# Substitutions in a nanobody designed against 8-oxo-dGTP diphosphatase

The target is 8-oxo-dGTP diphosphatase from Sphingomonas.

Target sequence: MLVVAAALIDREGRCLMQQRPRDRRHGGLWEFPGGKVEPGEHPAAALVRELDEELAIHVAADALDPLGFATDMPVTMLLYRCTAWHGTPRALAAEALCWERPAALARLPMPPVDVPLLATLARALSDG

Starting nanobody, numbered sequentially along the chain: QVQLVESGGGSVQAGGSLRLSCAASGVTSRINGMGWFRQAPGKQREFVAAIDVGGGETYYADSVKGRFTITRDNAKNTMYLQMDSLKPEDTAVYYCNANVLVGEGTAVNYWGQGTQVTVSS

Folding the sequences together gives this model.
Amino acid sequence: MLVVAAALIDREGRCLMQQRPRDRRHGGLWEFPGGKVEPGEHPAAALVRELDEELAIHVAADALDPLGFATDMPVTMLLYRCTAWHGTPRALAAEALCWERPAALARLPMPPVDVPLLATLARALSDG
Amino acid sequence: QVQLVESGGGSVQAGGSLRLSCAASGVTSRINGMGWFRQAPGKQREFVAAIDVGGGETYYADSVKGRFTITRDNAKNTMYLQMDSLKPEDTAVYYCNANVLVGEGTAVNYWGQGTQVTVSS
């Protein structure tokens, strides 16, 4: 299963995280916003669609910069950096949203597939 | 330090085949997954395929499904991309990426330098 996710980075360098609803797998855990790639869908286009559906924001596909991926069978998650969007994120599907610096993200309880991407994100944002 | 080196790129006519390799060196722990991205001129880098090193599960972008096959050789920390039925739209620089455990339960993604694939009509 291919999943796409965004590291939405604001002007202060904070990353938006969303909390899974309690009645879902990994309920209450914090994750990068995103979702499954549908049949016939390009990964970047899937992420644009998911950000609109979950957060009510518009992102151009060419504003999505792939950082890498992680696997936790049966899931492969592609992580994209994004610093430009239109709209203000709203929790349309998530229990809550928070903005946290990458260094503080390690304190959030996260699904197994998201955890291996934290150091990749931190390295990319600190100039590598 | 971890390095990824791609090889096997080149020029081929449409309908032809190429096999790319990505060799990982300097890995002191384990690789969690390996994959391929590509970047055509004037376009953003896009996902092509990935393989889960533990379970061996494979993932493909729909644009290459049925034409490309990703495999790995765990003993050599090497991944391959068999590219068949190549189209001019597959012309790009192909990059290897790996998620590598680097200690303390921390994993990092590394990129290779890229190898050029050119498919002429």
């Amino acid at each position: 299963m291919l999943v796409v996710a965004a590291a939405l980075i604001d002007r202060e360098g904070r990353c938006l995280m969303q909390q899974r609803p309690r009645d879902r797998r990994h309920g209450g855990l914090w994750e990068f916003p995103g979702g499954k790639v549908e049949p016939g869908e390009h990964p970047a286009a899937a992420l644009v669609r998911e950000l609109d559906e979950e957060l009510a924001i518009h992102v151009a596909a060419d504003a999505l910069d792939p950082l890498g991926f992680a696997t936790d069978m049966p899931v492969t998650m592609l992580l994209y950096r994004c610093t430009a969007w239109h709209g203000t994120p709203r929790a349309l599907a998530a229990e809550a949203l928070c903005w946290e610096r990458p260094a503080a993200l390690a304190r959030l309880p996260m699904p197994p597939v998201d955890v291996p991407l934290l150091a990749t994100l931190a390295r990319a944002l600190s100039d590598g | 330090q971890v390095q990824l080196v791609e090889s096997g790129g080149g020029s081929v006519q449409a309908g032809g085949s190429l096999r790319l390799s990505c060799a990982a060196s300097g890995v002191t722990s384990r690789i969690n997954g390996m994959g391929w991205f590509r970047q055509a001129p004037g376009k953003q880098r896009e996902f092509v395929a990935a393989i889960d090193v533990g379970g061996g599960e494979t993932y493909y972008a729909d644009s290459v499904k049925g034409r490309f096959t990703i495999t790995r050789d765990n003993a050599k920390n090497t991944m391959y991309l068999q590219m068949d039925s190549l189209k001019p739209e597959d012309t790009a620089v192909y990059y290897c990426n790996a998620n590598v455990l680097v200690g303390e339960g921390t994993a990092v993604n590394y990129w290779g330098q890229g190898t050029q694939v050119t498919v002429s009509s």

All structures and effects described here come from a computational model and have not been verified by experiment.

1. The first trial makes N109F in the binder's CDR3. The asparagine lies against target G68 and T120, hydrogen-bonds to the backbone of target F69, and bonds to T120 through both its side chain and its backbone. The predicted effect is strongly negative, and the model can no longer place the nanobody with confidence. N109 ties a strand of the target to a helix, and a phenyl ring can neither donate nor accept its hydrogen bonds. The ring is probably also too large for the gap. The starting design remains the baseline.

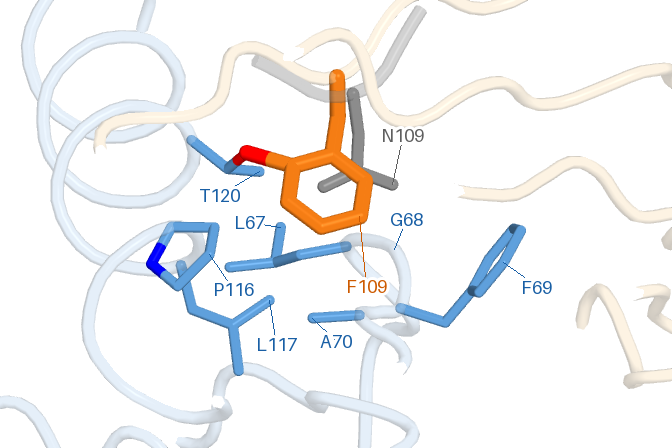
N109F near target G68, F69 and T120, with the old side chain in gray, the new one in orange and target residues in blue. Here and below, any dashes link polar atoms that lie close in one sampled model; a bond that most other predictions lack is treated as absent in the text.

2. G33R/Y110R puts arginines in CDR1 and CDR3. Binder G33 only grazes target F69 and T71, and binder Y110 only grazes target R123. This variant scores far below the baseline, with no reliable binding mode to inspect. A long side chain at 33 may run into the target strand, while an arginine at 110 would bring one positive charge close to another. Either could be responsible, and both are dropped.

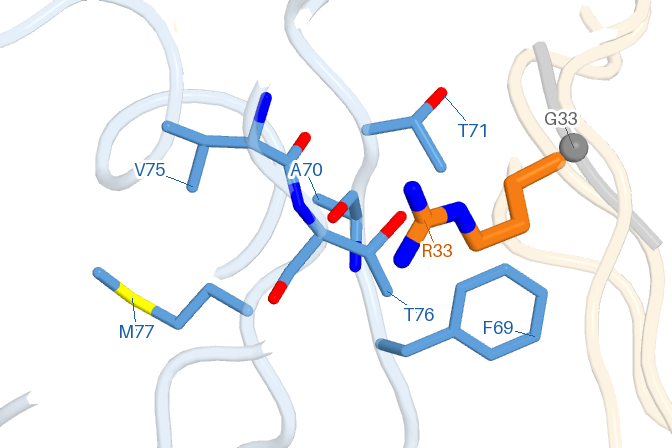
G33R, with the variant laid onto the earlier design's pose, near target F69, T71 and T76.

3. M34E changes a CDR1 residue that has only marginal contact with target F69. The predicted effect is negative. The glutamate is just as marginal a contact, and binder N32 actually gains hydrogen bonds to target T71, so the interface does not explain the loss. In nanobodies this methionine usually points into the core of the domain, where a charge would be costly, and I suspect the problem lies there. M34 stays.

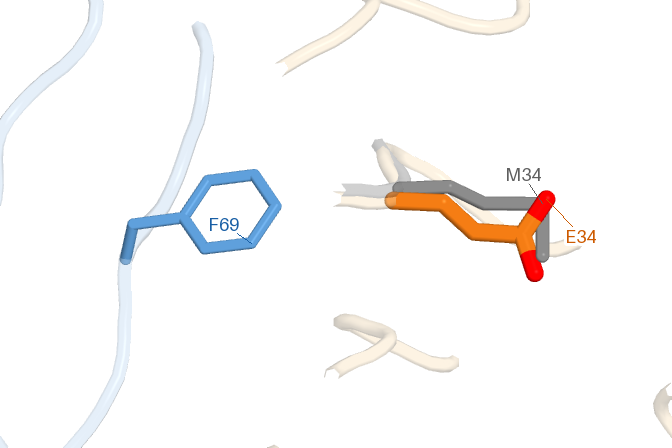
M34E beside target F69.

4. Next is A50L in CDR2, where the alanine's methyl group rests on target F69. The variant scores above the baseline. Leucine keeps the F69 contact and also reaches target T76. Around it the interface readjusts: binder F37 trades target F69 for L78, and binder Q44 picks up target L64 and D65. Binder F47 loses target L2, and the binder's D62 loses its hydrogen bond to target G40. The likely benefit is that a larger aliphatic side chain covers more of this mostly nonpolar face of the target's sheet. The A50L design becomes the baseline.

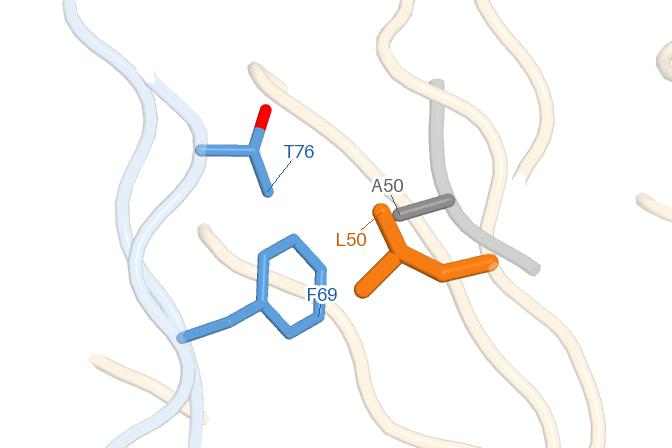
A50L with target F69 and T76.

5. E57F replaces a CDR2 glutamate that has no consistent contact with the target in the current baseline. Here the predicted effect is negative. The ring only brushes target M1 and T76. Binder Y110 settles against target R123, but binder Y59 loses its hydrogen bond to the backbone of target M1, and binder Q44 lets go of target L64 and D65. The phenylalanine seems to find too little surface to bury, and it may disturb Y59 nearby. The glutamate is kept.

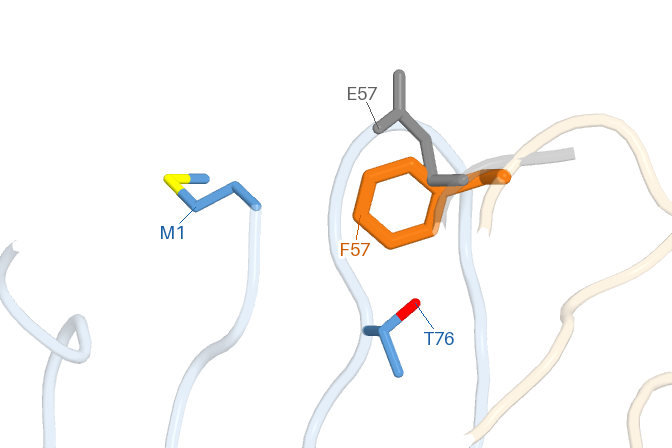
E57F with target M1 and T76.

6. Y59M/Y110N replaces two tyrosines. Binder Y59, in CDR2, lies over target M1, L2 and T76 and hydrogen-bonds to the M1 backbone, while binder Y110 makes only glancing contact with target R123. The pair scores below the baseline. Methionine covers the same three residues but cannot make the hydrogen bond, and N110 forms a new one to R123. The framework shifts too, with binder F47 exchanging target P43 for L2 and the binder's D62 regaining its bond to target G40. Losing the polar ring at 59 is a plausible cause, though the two substitutions cannot be separated. Neither is carried forward.

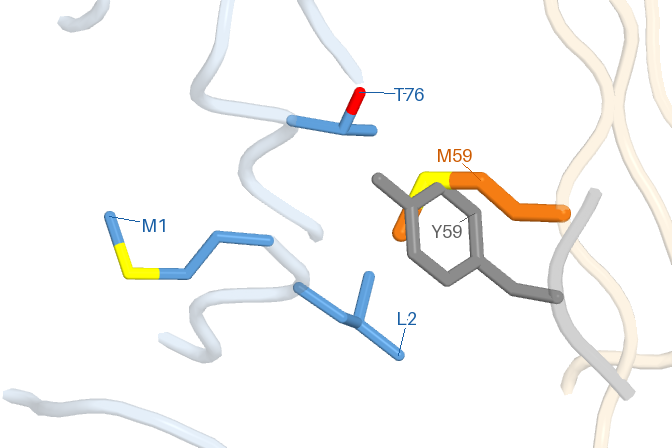
Y59M with target M1, L2 and T76.

7. In G35D/T106P, the CDR1 glycine is just within reach of target F69, and the CDR3 threonine has no persistent target contact. The result falls far below the baseline, and the position of the nanobody becomes uncertain. An aspartate at 35 would probably be buried near the F69 ring with nothing to balance its charge. Proline at 106 could also force CDR3 into a different shape. I cannot assign the damage to one of them, and the baseline keeps both original residues.

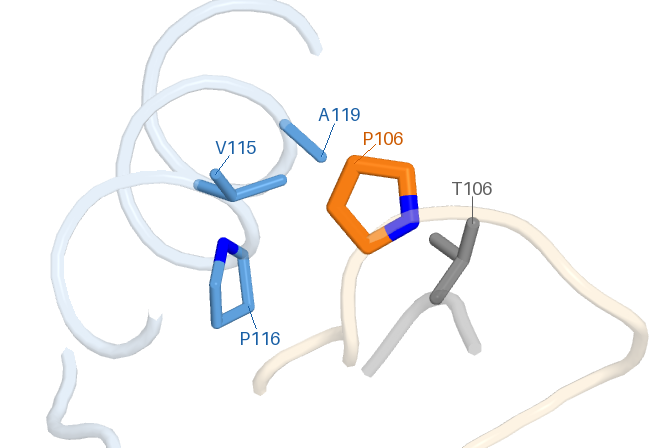
T106P, with the variant laid onto the earlier design's pose, near target V115, P116 and A119.

8. N32Y enlarges a CDR1 residue that lightly touches target T71. Its predicted effect is negative. The tyrosine finds no stable partner on the target, and the only gain is a contact between binder Y110 and target R123. The contacts say little about why, but a small polar residue may suit the edge of the target's sheet better than a ring with nowhere to sit. N32 stays.

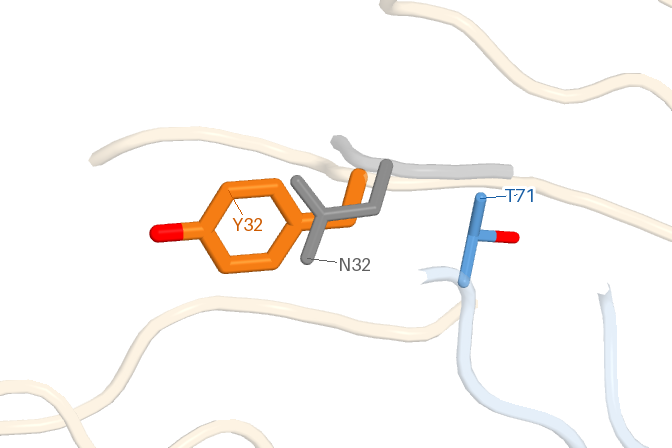
N32Y near target T71.

9. G54N adds a side chain in the glycine-rich turn of CDR2, at a position with no regular target contact. The predicted effect is neutral. The asparagine does not engage the target either. It presumably faces solvent, and asparagine is good at adopting the backbone angles that glycine takes in turns. With nothing gained, the baseline is unchanged.

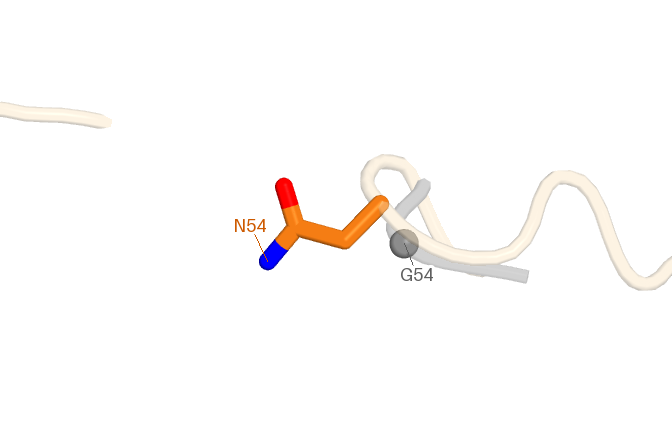
N54 replacing G54 in the G54N variant, with no target residue close enough to be drawn.

10. N109L returns to the CDR3 asparagine, which in this baseline contacts target G68, F69 and T120 and hydrogen-bonds to the last two. The variant scores far below the baseline, and the model finds no convincing way to dock it. Leucine is much closer to asparagine in size and shape than phenylalanine is, so bulk alone is unlikely to explain both results. What both replacements lack is the amide, which suggests that its hydrogen bonds are what this site needs. N109 is retained.

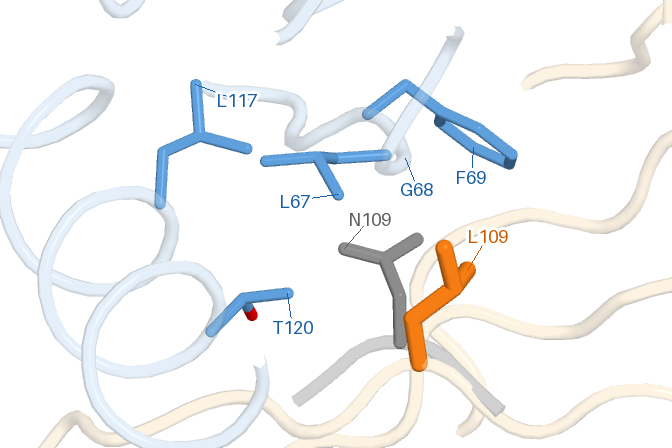
N109L near target G68, F69, L117 and T120.

11. L50Y/A107G alters CDR2 and CDR3 together. Binder L50 sits on target F69 and T76, and binder A107 skims P116, A119 and T120 on the target helix. The predicted effect is strongly negative, leaving no trustworthy model of the complex. Tyrosine may overfill the space that leucine fits, and glycine both removes a small contact and makes the loop more flexible. Either explanation could hold, and both substitutions are discarded.

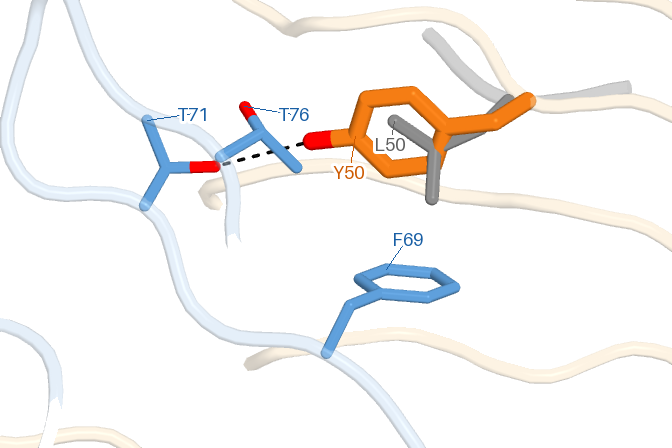
L50Y with target F69, T71 and T76.

12. A107E changes that same alanine by itself, starting from its faint contacts with target P116, A119 and T120. This design scores far above the baseline. The glutamate lies firmly against P116, and its backbone hydrogen-bonds to target R123. Meanwhile binder N109 gives up its backbone bond to T120, and binder F37 loses target L78. I infer that CDR3 is seated better on the helix. The negative charge may be welcome near R123, but no salt bridge appears, so the gain need not come from the carboxylate. The A50L/A107E design is now the baseline.

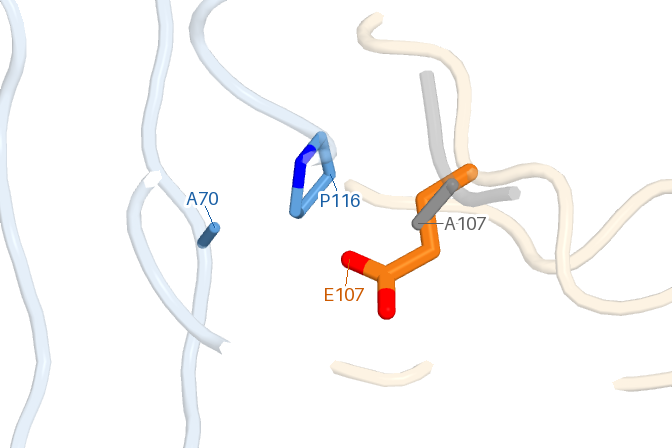
A107E with target A70 and P116.

13. G33A adds a single methyl group in CDR1, where the glycine only just meets target F69. The predicted effect is large and negative. Yet the alanine makes a proper contact with F69, binder F37 gains target F69 and L78, and binder E57 reaches target M73, while only the contact from binder Q44 to target D65 is lost. The contacts therefore do not account for the result. Glycine may permit a backbone shape or a close approach that any side chain spoils, which would also fit the G33R variant of trial 2. G33 stays.

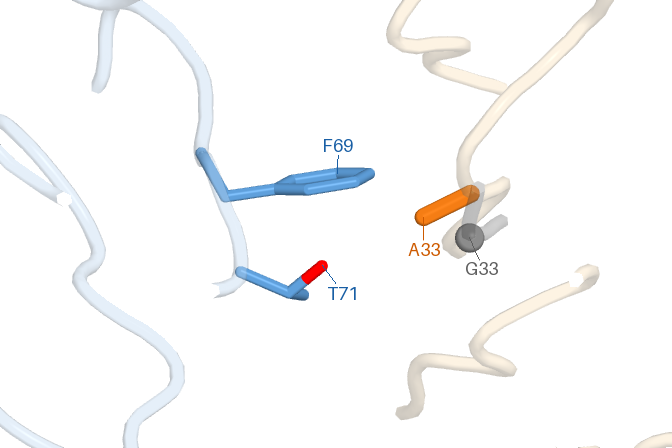
G33A with target F69 and T71.

14. E57F is tried on the newer baseline, in which the CDR2 glutamate still has no lasting target contact. Once again it scores below the baseline. This time the ring rests on target M73 and the other contacts hold, so the disturbance of binder Y59 in trial 5 cannot be the general explanation. The position is probably too exposed for a hydrophobic ring to be an advantage over a well-solvated glutamate. E57 is kept.

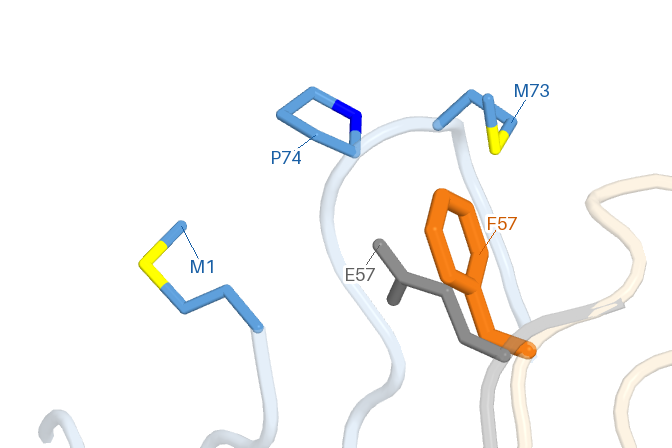
E57F with target M1, M73 and P74.

15. D52N/E107P changes a CDR2 aspartate that leans on target T71, along with the CDR3 glutamate that contacts target P116 and bonds through its backbone to target R123. The predicted effect is positive. N52 keeps the T71 contact and hydrogen-bonds to both T71 and T76. P107 stays on P116 but lacks the R123 bond. Binder V108 gains target A119 and T120 and binder E57 gains target M73, while binder N97 and N99 no longer lie against target F69. A neutral amide that both donates and accepts probably suits the two threonines, and proline may stiffen CDR3 against the helix. The credit cannot be divided between them, although position 107 evidently does not need a charge. Both substitutions enter the baseline.

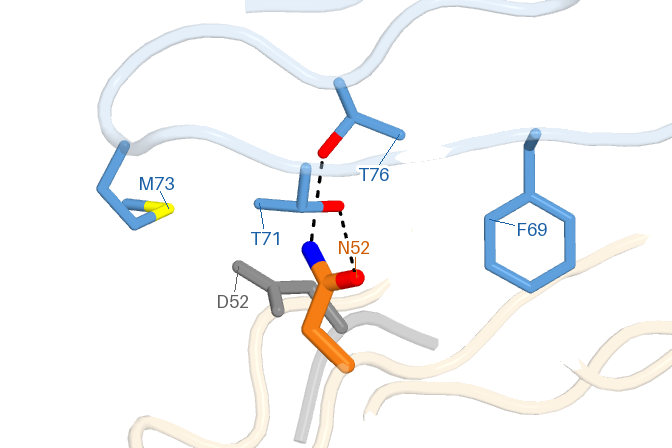
D52N with target F69, T71, M73 and T76.

16. Y59H replaces the CDR2 tyrosine that covers target M1, L2 and T76 and hydrogen-bonds to the M1 backbone. The variant scores about level with the baseline. Histidine touches the same three residues but does not make the hydrogen bond. That bond thus looks dispensable, and is unlikely to be the whole reason for the loss in trial 6. A flat ring covering this patch may be enough. The baseline keeps Y59.

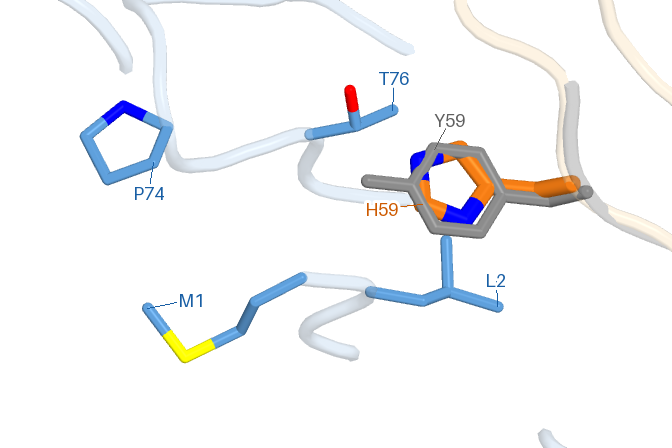
Y59H with target M1, L2, P74 and T76.

The best design overall comes from trial 15 and differs from the start by A50L/D52N/A107P. It scores far above the starting nanobody, and its interface is predicted with confidence.

Final sequence: QVQLVESGGGSVQAGGSLRLSCAASGVTSRINGMGWFRQAPGKQREFVALINVGGGETYYADSVKGRFTITRDNAKNTMYLQMDSLKPEDTAVYYCNANVLVGEGTPVNYWGQGTQVTVSS

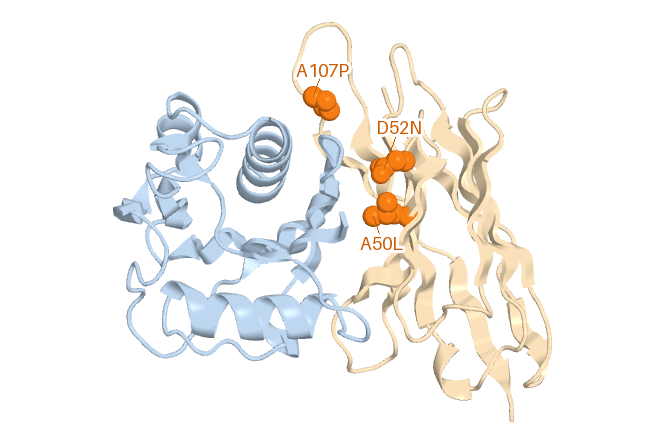
The whole final complex, with the target in pale blue, the binder in pale orange and the side chains that differ from the start as orange spheres.

For this target, the predictions favor a binder that covers the sheet around F69 and holds the adjacent helix with CDR3. The clearest requirement is asparagine at binder position 109, whose hydrogen bonds link the target's F69 backbone to T120. On the sheet, they favor a medium aliphatic residue at 50, over target F69 and T76, and a ring such as tyrosine or histidine at 59, over target M1 and L2. An amide at 52, between target T71 and T76, also looks suitable, though it was only tested together with P107. Position 107 does well with a side chain that lies against target P116, whether glutamate or proline, and binder T106, V108 and Y110 extend that hold along the helix. Framework residues F37, Q44, R45, F47, D62 and W111 of the binder complete the interface but were never varied.

The predictions argue against hydrophobic replacements for binder N109, a side chain at 33, an acidic residue at 34, and aromatic rings at the peripheral positions 32 and 57. Aspartate at 35, tyrosine at 50, proline at 106, glycine at 107 and arginine at 110 are suspect, but each was seen only in a pair. Extra contacts alone are a poor guide, since G33A adds them and still scores far below its baseline.